# Editing a nanobody against a bacterial PIN domain

This site on a bacterial PIN domain-containing protein posed a problem of mixed chemistry. Its largely helical surface set greasy side chains, mostly aromatic, among charged and polar ones. A nanobody had to cover the first kind without burying the second unpaired.

Target: MTDFKRVFVDTSPIIYYLENSALYRDKIKHFFEMCLDNNIEIVTSTITVEEYLVFPYASGRMEFADNFKRFIAYMNIQVIEIDCEIAEQAAKIRGKFKHFKAMDSLQIAAAKVSKCDMFFTNDKQLKQEKELPCMTMDDL

Starting nanobody: EVQLVESGGGLVQTGDSLRLSCAASGSDIDDAYAAWFRQAPGKQRELVARVNSSDKTYYADFAKVRFTISRDTAKQTVYLQMSSLRPEDTAVYYCAVLDDFFAYWGQGTQVTVSS

Backbone model:
């Protein structure tokens, strides 16, 4: 069914899944189950950790933070730290696509440096980076 | 809320067999994903075995021959049958269940394999 073996998952698919988005929940659930069933490696970065945890900390809803951490552990998601190599790669990407936001360029760079062969996000503009195949929730 | 309670750990000798049990309460696990993980001192947690919603199983390489994961839906229990145990199998073993939005983890059971 799929050609990829190592997928980088951006923050938004995780938010839509864990916060039970009625529009995308079943499709994203199927995506994660397909990854487990086919032993596809799931990767994200510390940017995802920061972005997801903002709401729980701002609202005092720590049950969401706890579940996020347990979900990351269960799915065996590799969380990539953002280092200088990734930062330099992100600068090259953002220099090429000046309308990309800094955080998006860092996520794509983390995916490239960690050798992911697919990038999963909700931002269709990121498909402009052709060196890394990109899927969105509409592709599910 | 789902609660997971592991049991069956202990001190055994090389070559022994041991069955770990994970009793689930608070939710039906018939269609859930269930897994066993382990963590040895100073090492990262690692997947041992997983069973999906259709009872298909997946094993880490070290477990494929010696360990068997199974589910008993009548008892709402997940098992890990371990045979031919070796000192490198010494670890805390954790049961985990994925139920849609939530991942649930047990507190772990210690398995120690002496030579």
């Amino acid at each position: 069914m799929t050609d990829f073996k190592r997928v980088f998952v951006d923050t938004s698919p995780i938010i839509y899944y864990l916060e039970n988005s009625a529009l995308y929940r079943d499709k994203i659930k199927h995506f994660f189950e397909m990854c487990l069933d086919n032993n596809i490696e799931i990767v994200t970065s510390t940017i995802t950790v920061e972005e997801y945890l903002v709401f729980p900390y701002a609202s005092g809803r720590m049950e969401f933070a706890d579940n996020f951490k347990r979900f990351i552990a269960y799915m065996n998601i590799q969380v990539i730290e953002i280092d200088c190599e990734i930062a330099e790669q992100a600068a090259k990407i953002r220099g090429k696509f000046k309308h990309f936001k800094a955080m998006d360029s860092l996520q794509i760079a983390a995916a490239k440096v960690s050798k992911c062969d697919m990038f999963f996000t909700n931002d269709k503009q990121l498909k402009q980076e052709k060196e890394l195949p990109c899927m969105t929730m509409d592709d599910l | 809320e789902v609660q997971l309670v592991e049991s069956g750990g202990g001190l055994v000798q090389t070559g022994d067999s041991l069955r770990l049990s994970c009793a689930a309460s608070g939710s039906d696990i018939d269609d859930a994903y269930a897994a066993w993980f382990r963590q040895a001192p100073g090492k990262q947690r690692e997947l041992v075995a997983r069973v999906n919603s259709s009872d298909k199983t997946y094993y880490a390489d070290f477990a494929k021959v010696r360990f068997t994961i199974s589910r008993d839906t009548a008892k709402q229990t997940v098992y890990l049958q371990m045979s031919s145990l070796r000192p490198e199998d010494t670890a805390v073993y954790y049961c985990a269940v994925l139920d849609d939005f939530f991942a649930y983890w047990g507190q772990g059971t210690q398995v120690t394999v002496s030579s």

All structures and binding outcomes here were predicted by computer, and none was measured. Residues are numbered sequentially along each chain, without an antibody numbering scheme. Each round edited the best design so far, called the reference, and was compared with it.

## CDR3 and the flanking loops

Round 1 made Y33F/F101V. In CDR1, Y33 had packed on target E33, L36 and D37 and hydrogen-bonded to D37. In CDR3, F101 had lain against target N20 and R25, its backbone bonded to N67. The modelled interface deteriorated. F33 touched only E33, while V101 kept the backbone bond and shifted to Y17 and L18. Losing the tyrosine hydroxyl was a plausible cost, though the edits were not separated.

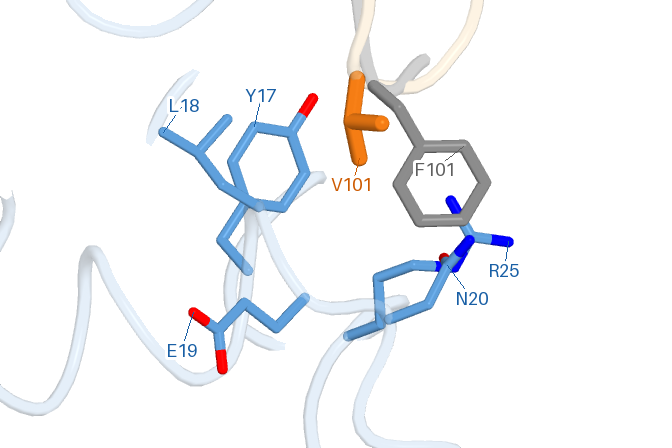
F101V near target Y17, L18, N20 and R25, with the old side chain gray, the new one orange and target residues blue. In every panel, a dashed line is a polar contact in that particular model; some don't hold up in repeat predictions, and the text doesn't count them.

Round 2 combined Y58F/L98Y. Y58, in CDR2, had rested on target N39, and L98, in CDR3, on target F71 and Y74. The result was a much poorer predicted binder. Both positions kept those partners, and Y98 added packing and a hydrogen bond to Y17. The contacts did not explain the loss, although a rigid ring may have fitted badly among the target's aromatics.

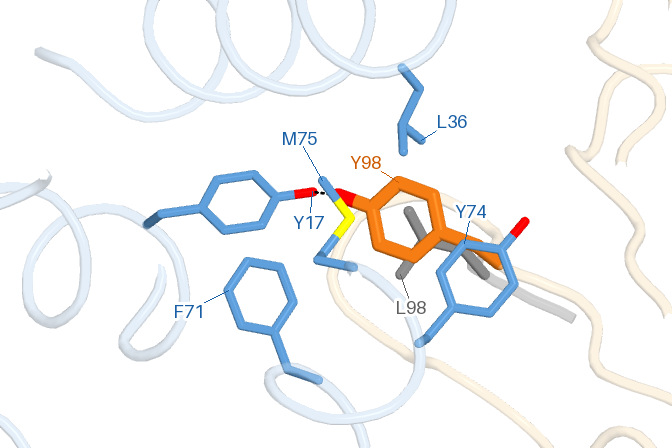
L98Y among target Y17, F71 and Y74.

Round 3 tried A103V in CDR3, where alanine had touched target R70 and made backbone hydrogen bonds to N67 and R70. Predicted binding was essentially unchanged. Valine reached F71 and Y74 as well but lost the bond to R70, so gain and loss may have cancelled. The starting design remained the reference.

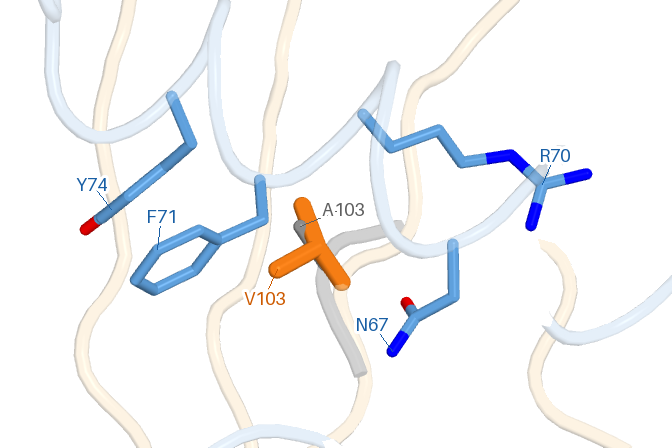
A103V beside target N67, R70, F71 and Y74.

Round 4 paired the same valine with glycine, as F101G/A103V, removing the ring that lay on target N20 and R25. This was a better predicted binder and became the reference. G101 bonded through its backbone to Y17 and N67, and V103 reached F71 and Y74 with both its backbone bonds intact. Binder L98 gained contact with Y17, while binder D100 lost its bond to that residue. Since valine alone had made no difference, glycine probably mattered, perhaps by letting the loop settle around the larger V103.

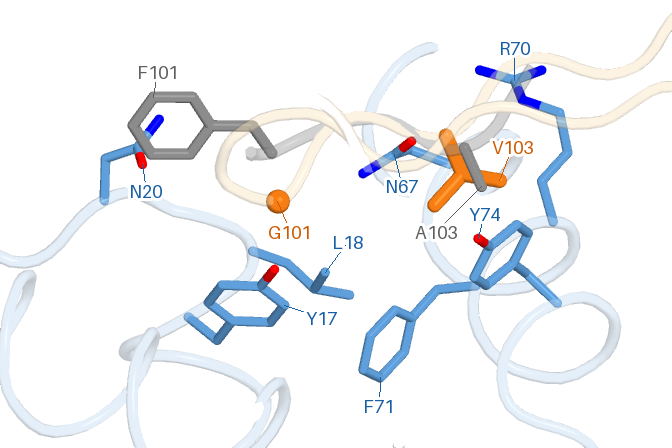
F101G and A103V with target Y17, N20, N67, R70, F71 and Y74.

## Around target L36, D37 and N39

In round 5, N52Q lengthened a CDR2 side chain that hydrogen-bonded to target D37. The modelled interface deteriorated sharply. Q52 still made the bond, so the contacts offered no explanation. The extra methylene may have forced an awkward geometry.

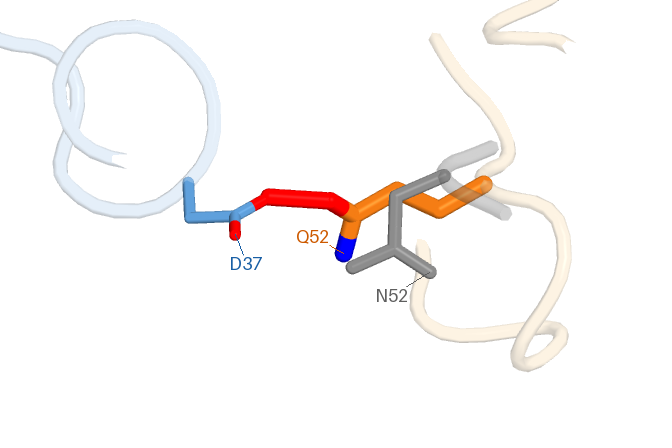
N52Q beside target D37.

Round 6, Y58D, replaced the ring resting on target N39 with a short acid, and gave a poorer predicted binder. D58 hardly reached N39. Lost packing was a likely reason, and a negative charge may also have been unwelcome near target D37.

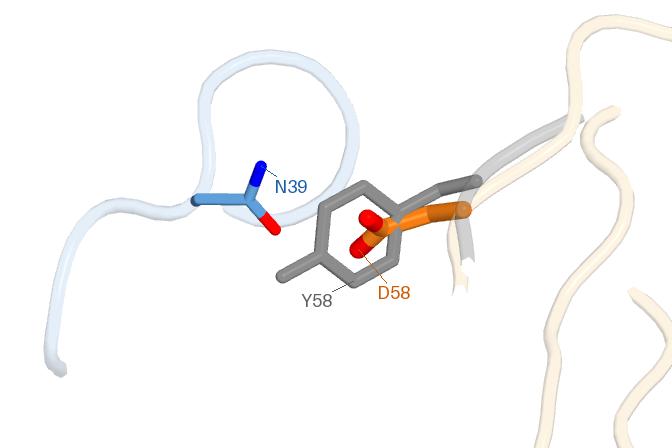
Y58D beside target N39.

Round 7 introduced Y33W/R50Y. Y33 had covered target E33, L36 and D37. R50, in CDR2, had packed on L36 and hydrogen-bonded to its backbone and to N39. Predicted binding was far poorer. No reliable pose emerged, so new contacts could not be read. Crowding or the loss of polar partners could have been responsible, at either position.

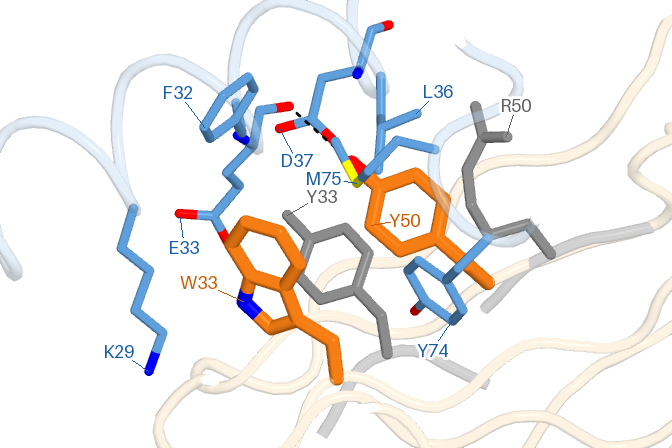
Y33W and R50Y near target E33, L36, D37 and Y74.

## The CDR3 tip

Round 8 made F102W, at a position where the reference's phenylalanine only grazed target N67. The modelled interface improved, and this design became the reference. W102 packed on E63, F64 and N67, suggesting that the larger indole spanned a gap the phenyl ring could not.

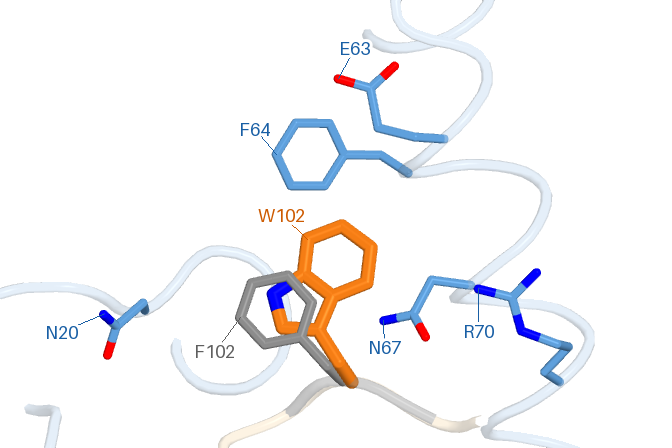
F102W beside target E63, F64 and N67.

Round 9 exchanged that indole, with its hold on target E63, F64 and N67, for a phenol through W102Y. The variant was a poorer predicted binder. Like phenylalanine, tyrosine merely brushed N67, which supported the idea that reach mattered here more than aromatic character alone. Tryptophan stayed.

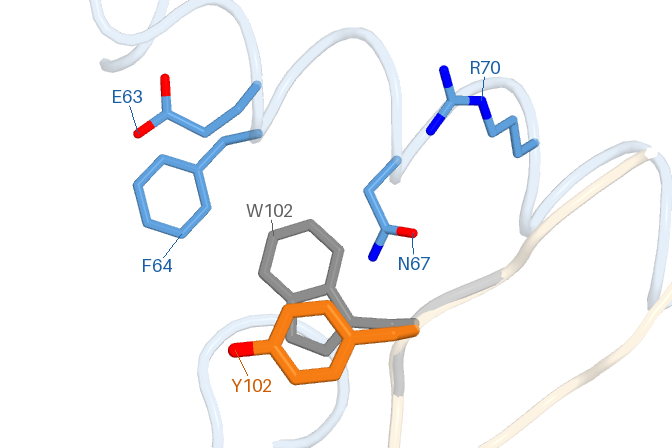
W102Y near target E63, F64 and N67.

## The rim and the patch around target Y74

Round 10 tested Y58H, again altering the ring on target N39. The modelled interface held level, and the reference kept tyrosine. H58 packed on N39 and added a hydrogen bond. On a probably exposed rim, such a bond may gain little over one to water.

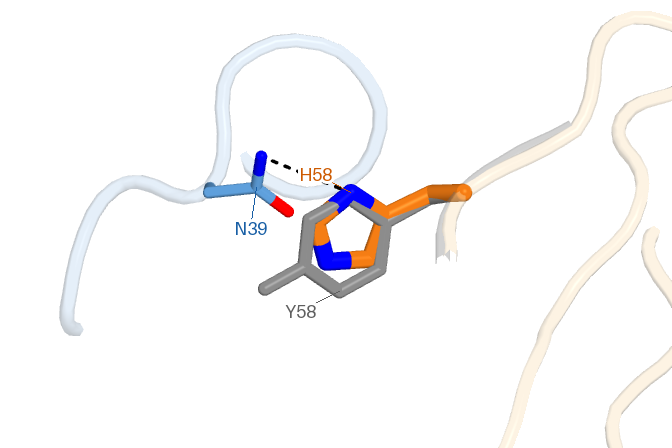
Y58H beside target N39.

In round 11, A96V enlarged a residue at the base of CDR3 that touched target Y74. The modelled interface deteriorated. V96 still touched Y74, but the binder's framework residue W105 lost its packing on A73 and Y74 and its bond to the R70 backbone. The branched side chain apparently displaced a useful neighbour.

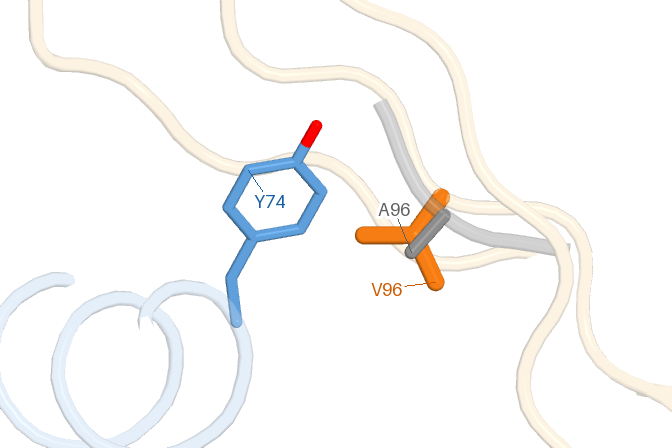
A96V beside target Y74.

Round 12 joined Y33F/A96H, changing both the tyrosine bonded to target D37 and the alanine on target Y74. A much poorer predicted binder resulted. F33 packed on E33, L36 and Y74 but lacked the bond to D37. H96 touched Y74, and W105 lost the same contacts as before. New contacts from binder K56 to D37 and binder D100 to R25 did not compensate. Crowding at 96 and the missing hydroxyl may both have contributed.

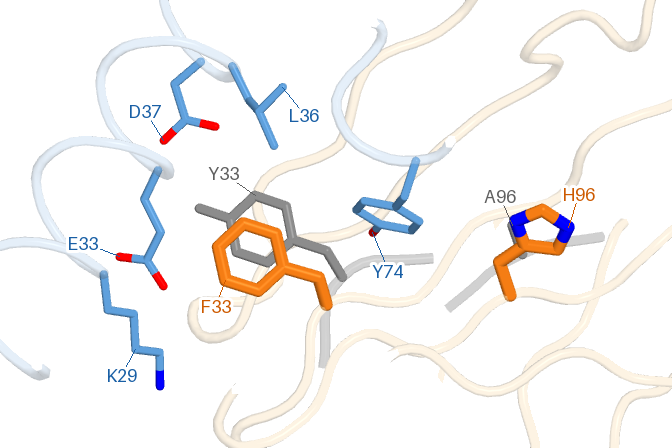
Y33F and A96H with target E33, L36, D37 and Y74.

## CDR1, CDR2 and peripheral positions

Round 13 made A32G/Y58H. A32, in CDR1, had no consistent target contact, and Y58 lay on target N39. Predicted binding was poorer. G32 also made no lasting contact, H58 packed on N39 without a hydrogen bond, and binder Y33 gained a backbone bond to Y74. As Y58H alone had been neutral, suspicion fell on glycine, which may have loosened CDR1.

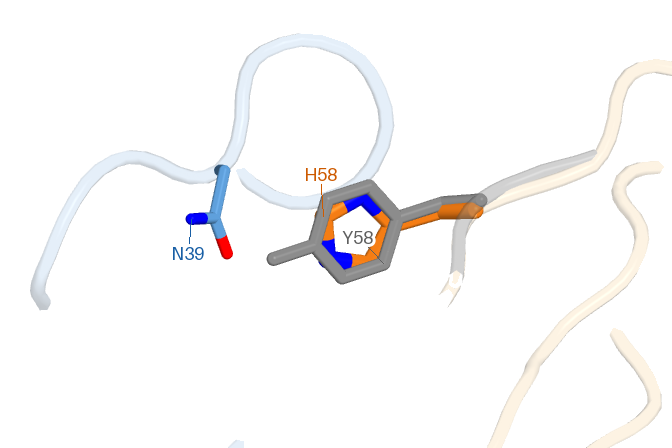
Y58H near target N39.

Round 14, Y33K, put a positive charge in place of the ring covering target E33, L36 and D37. The modelled interface deteriorated. K33 formed a salt bridge with E33 but left L36 and D37, and binder N52 lost its own bond to D37. The ion pair seemed a poor trade for tyrosine's broader fit.

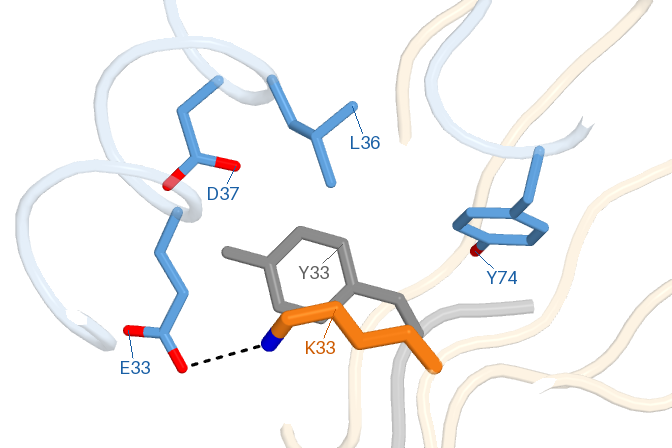
Y33K with target E33, L36, D37 and Y74.

Round 15 combined Y58H, on target N39, with D99L at a CDR3 position lacking a stable target contact. The design was neither a better nor a poorer predicted binder. H58 bonded to N39, and L99 found no partner. Binder Y33 gained a backbone bond to Y74 while W105 lost its bond to R70. Position 99 probably contributed little directly.

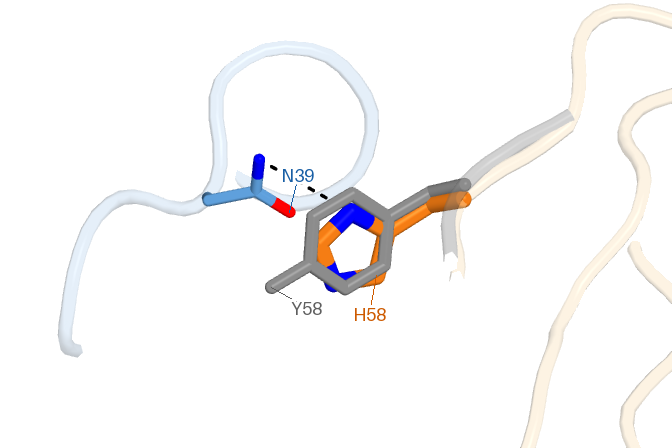
Y58H against target N39.

Round 16 tried S54E/Y58H in CDR2, where S54 had no regular partner and Y58 touched target N39. Predicted binding stayed about the same. H58 again bonded to N39, and binder D100 gained a salt bridge to R25. E54 stayed clear of the target, presumably leaving its charge in water.

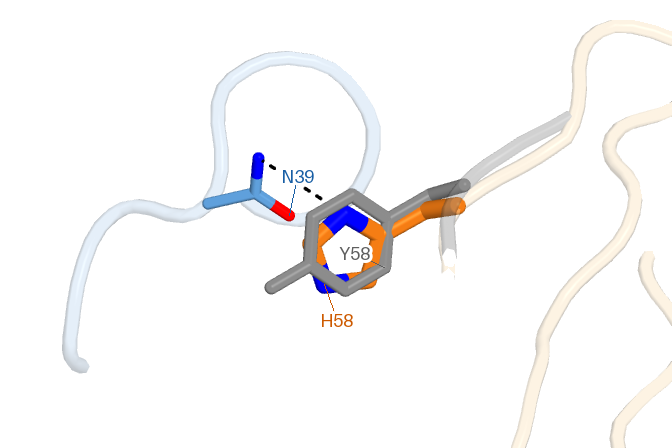
Y58H next to target N39.

Round 17 made R50V/Y58L, replacing the arginine bonded to target L36 and N39 and the tyrosine on N39. The modelled interface deteriorated greatly. L58 still packed on N39, but V50 lost arginine's contacts and only skimmed Y74. Binder W105 also lost its bond to R70, and new contacts from binder Y33, L98 and D100 did not make up the difference. Losing arginine's reach and hydrogen bonds was a likely cause, though neither edit was tested alone.

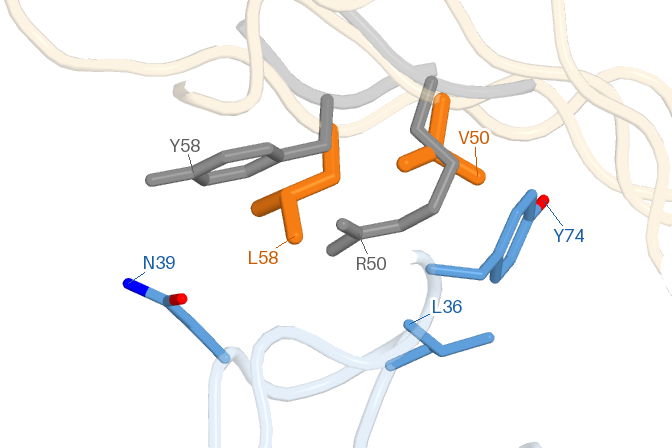
R50V and Y58L with target L36, N39 and Y74.

## What the target wants

The best design was the reference from round 8, carrying F101G/F102W/A103V. It was a far better predicted binder than the start, with a confidently modelled interface.

Final nanobody: EVQLVESGGGLVQTGDSLRLSCAASGSDIDDAYAAWFRQAPGKQRELVARVNSSDKTYYADFAKVRFTISRDTAKQTVYLQMSSLRPEDTAVYYCAVLDDGWVYWGQGTQVTVSS

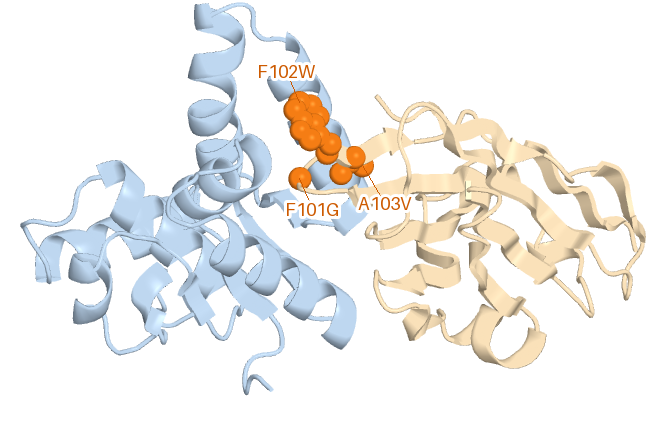
The whole final complex, with the target pale blue, the binder pale orange and side chains that differ from the start as orange spheres.

The predictions favored close cover of target Y74 by binder A35, F37, A96, L98, V103 and W105, with a small residue at 96 leaving room for W105. In CDR3 they favored glycine at 101 together with valine at 103, both bonding through the backbone to target N67, and a tryptophan at 102 large enough to reach target E63 and F64. Binder R45 and D100 added polar contacts to target A73 and K29, but were never varied.

Around target L36, D37 and N39, the predictions favored hydrogen-bonding side chains of the right length: Y33, R50 and N52, though R50 was only changed alongside other edits. Position 58 accepted tyrosine or histidine, and 54 and 99 tolerated the edits tried. They argued against bulk at 96, a single ring at 102, lysine at 33, glutamine at 52, aspartate at 58 and probably glycine at 32. An added hydrogen bond or salt bridge did not by itself ensure a better predicted binder.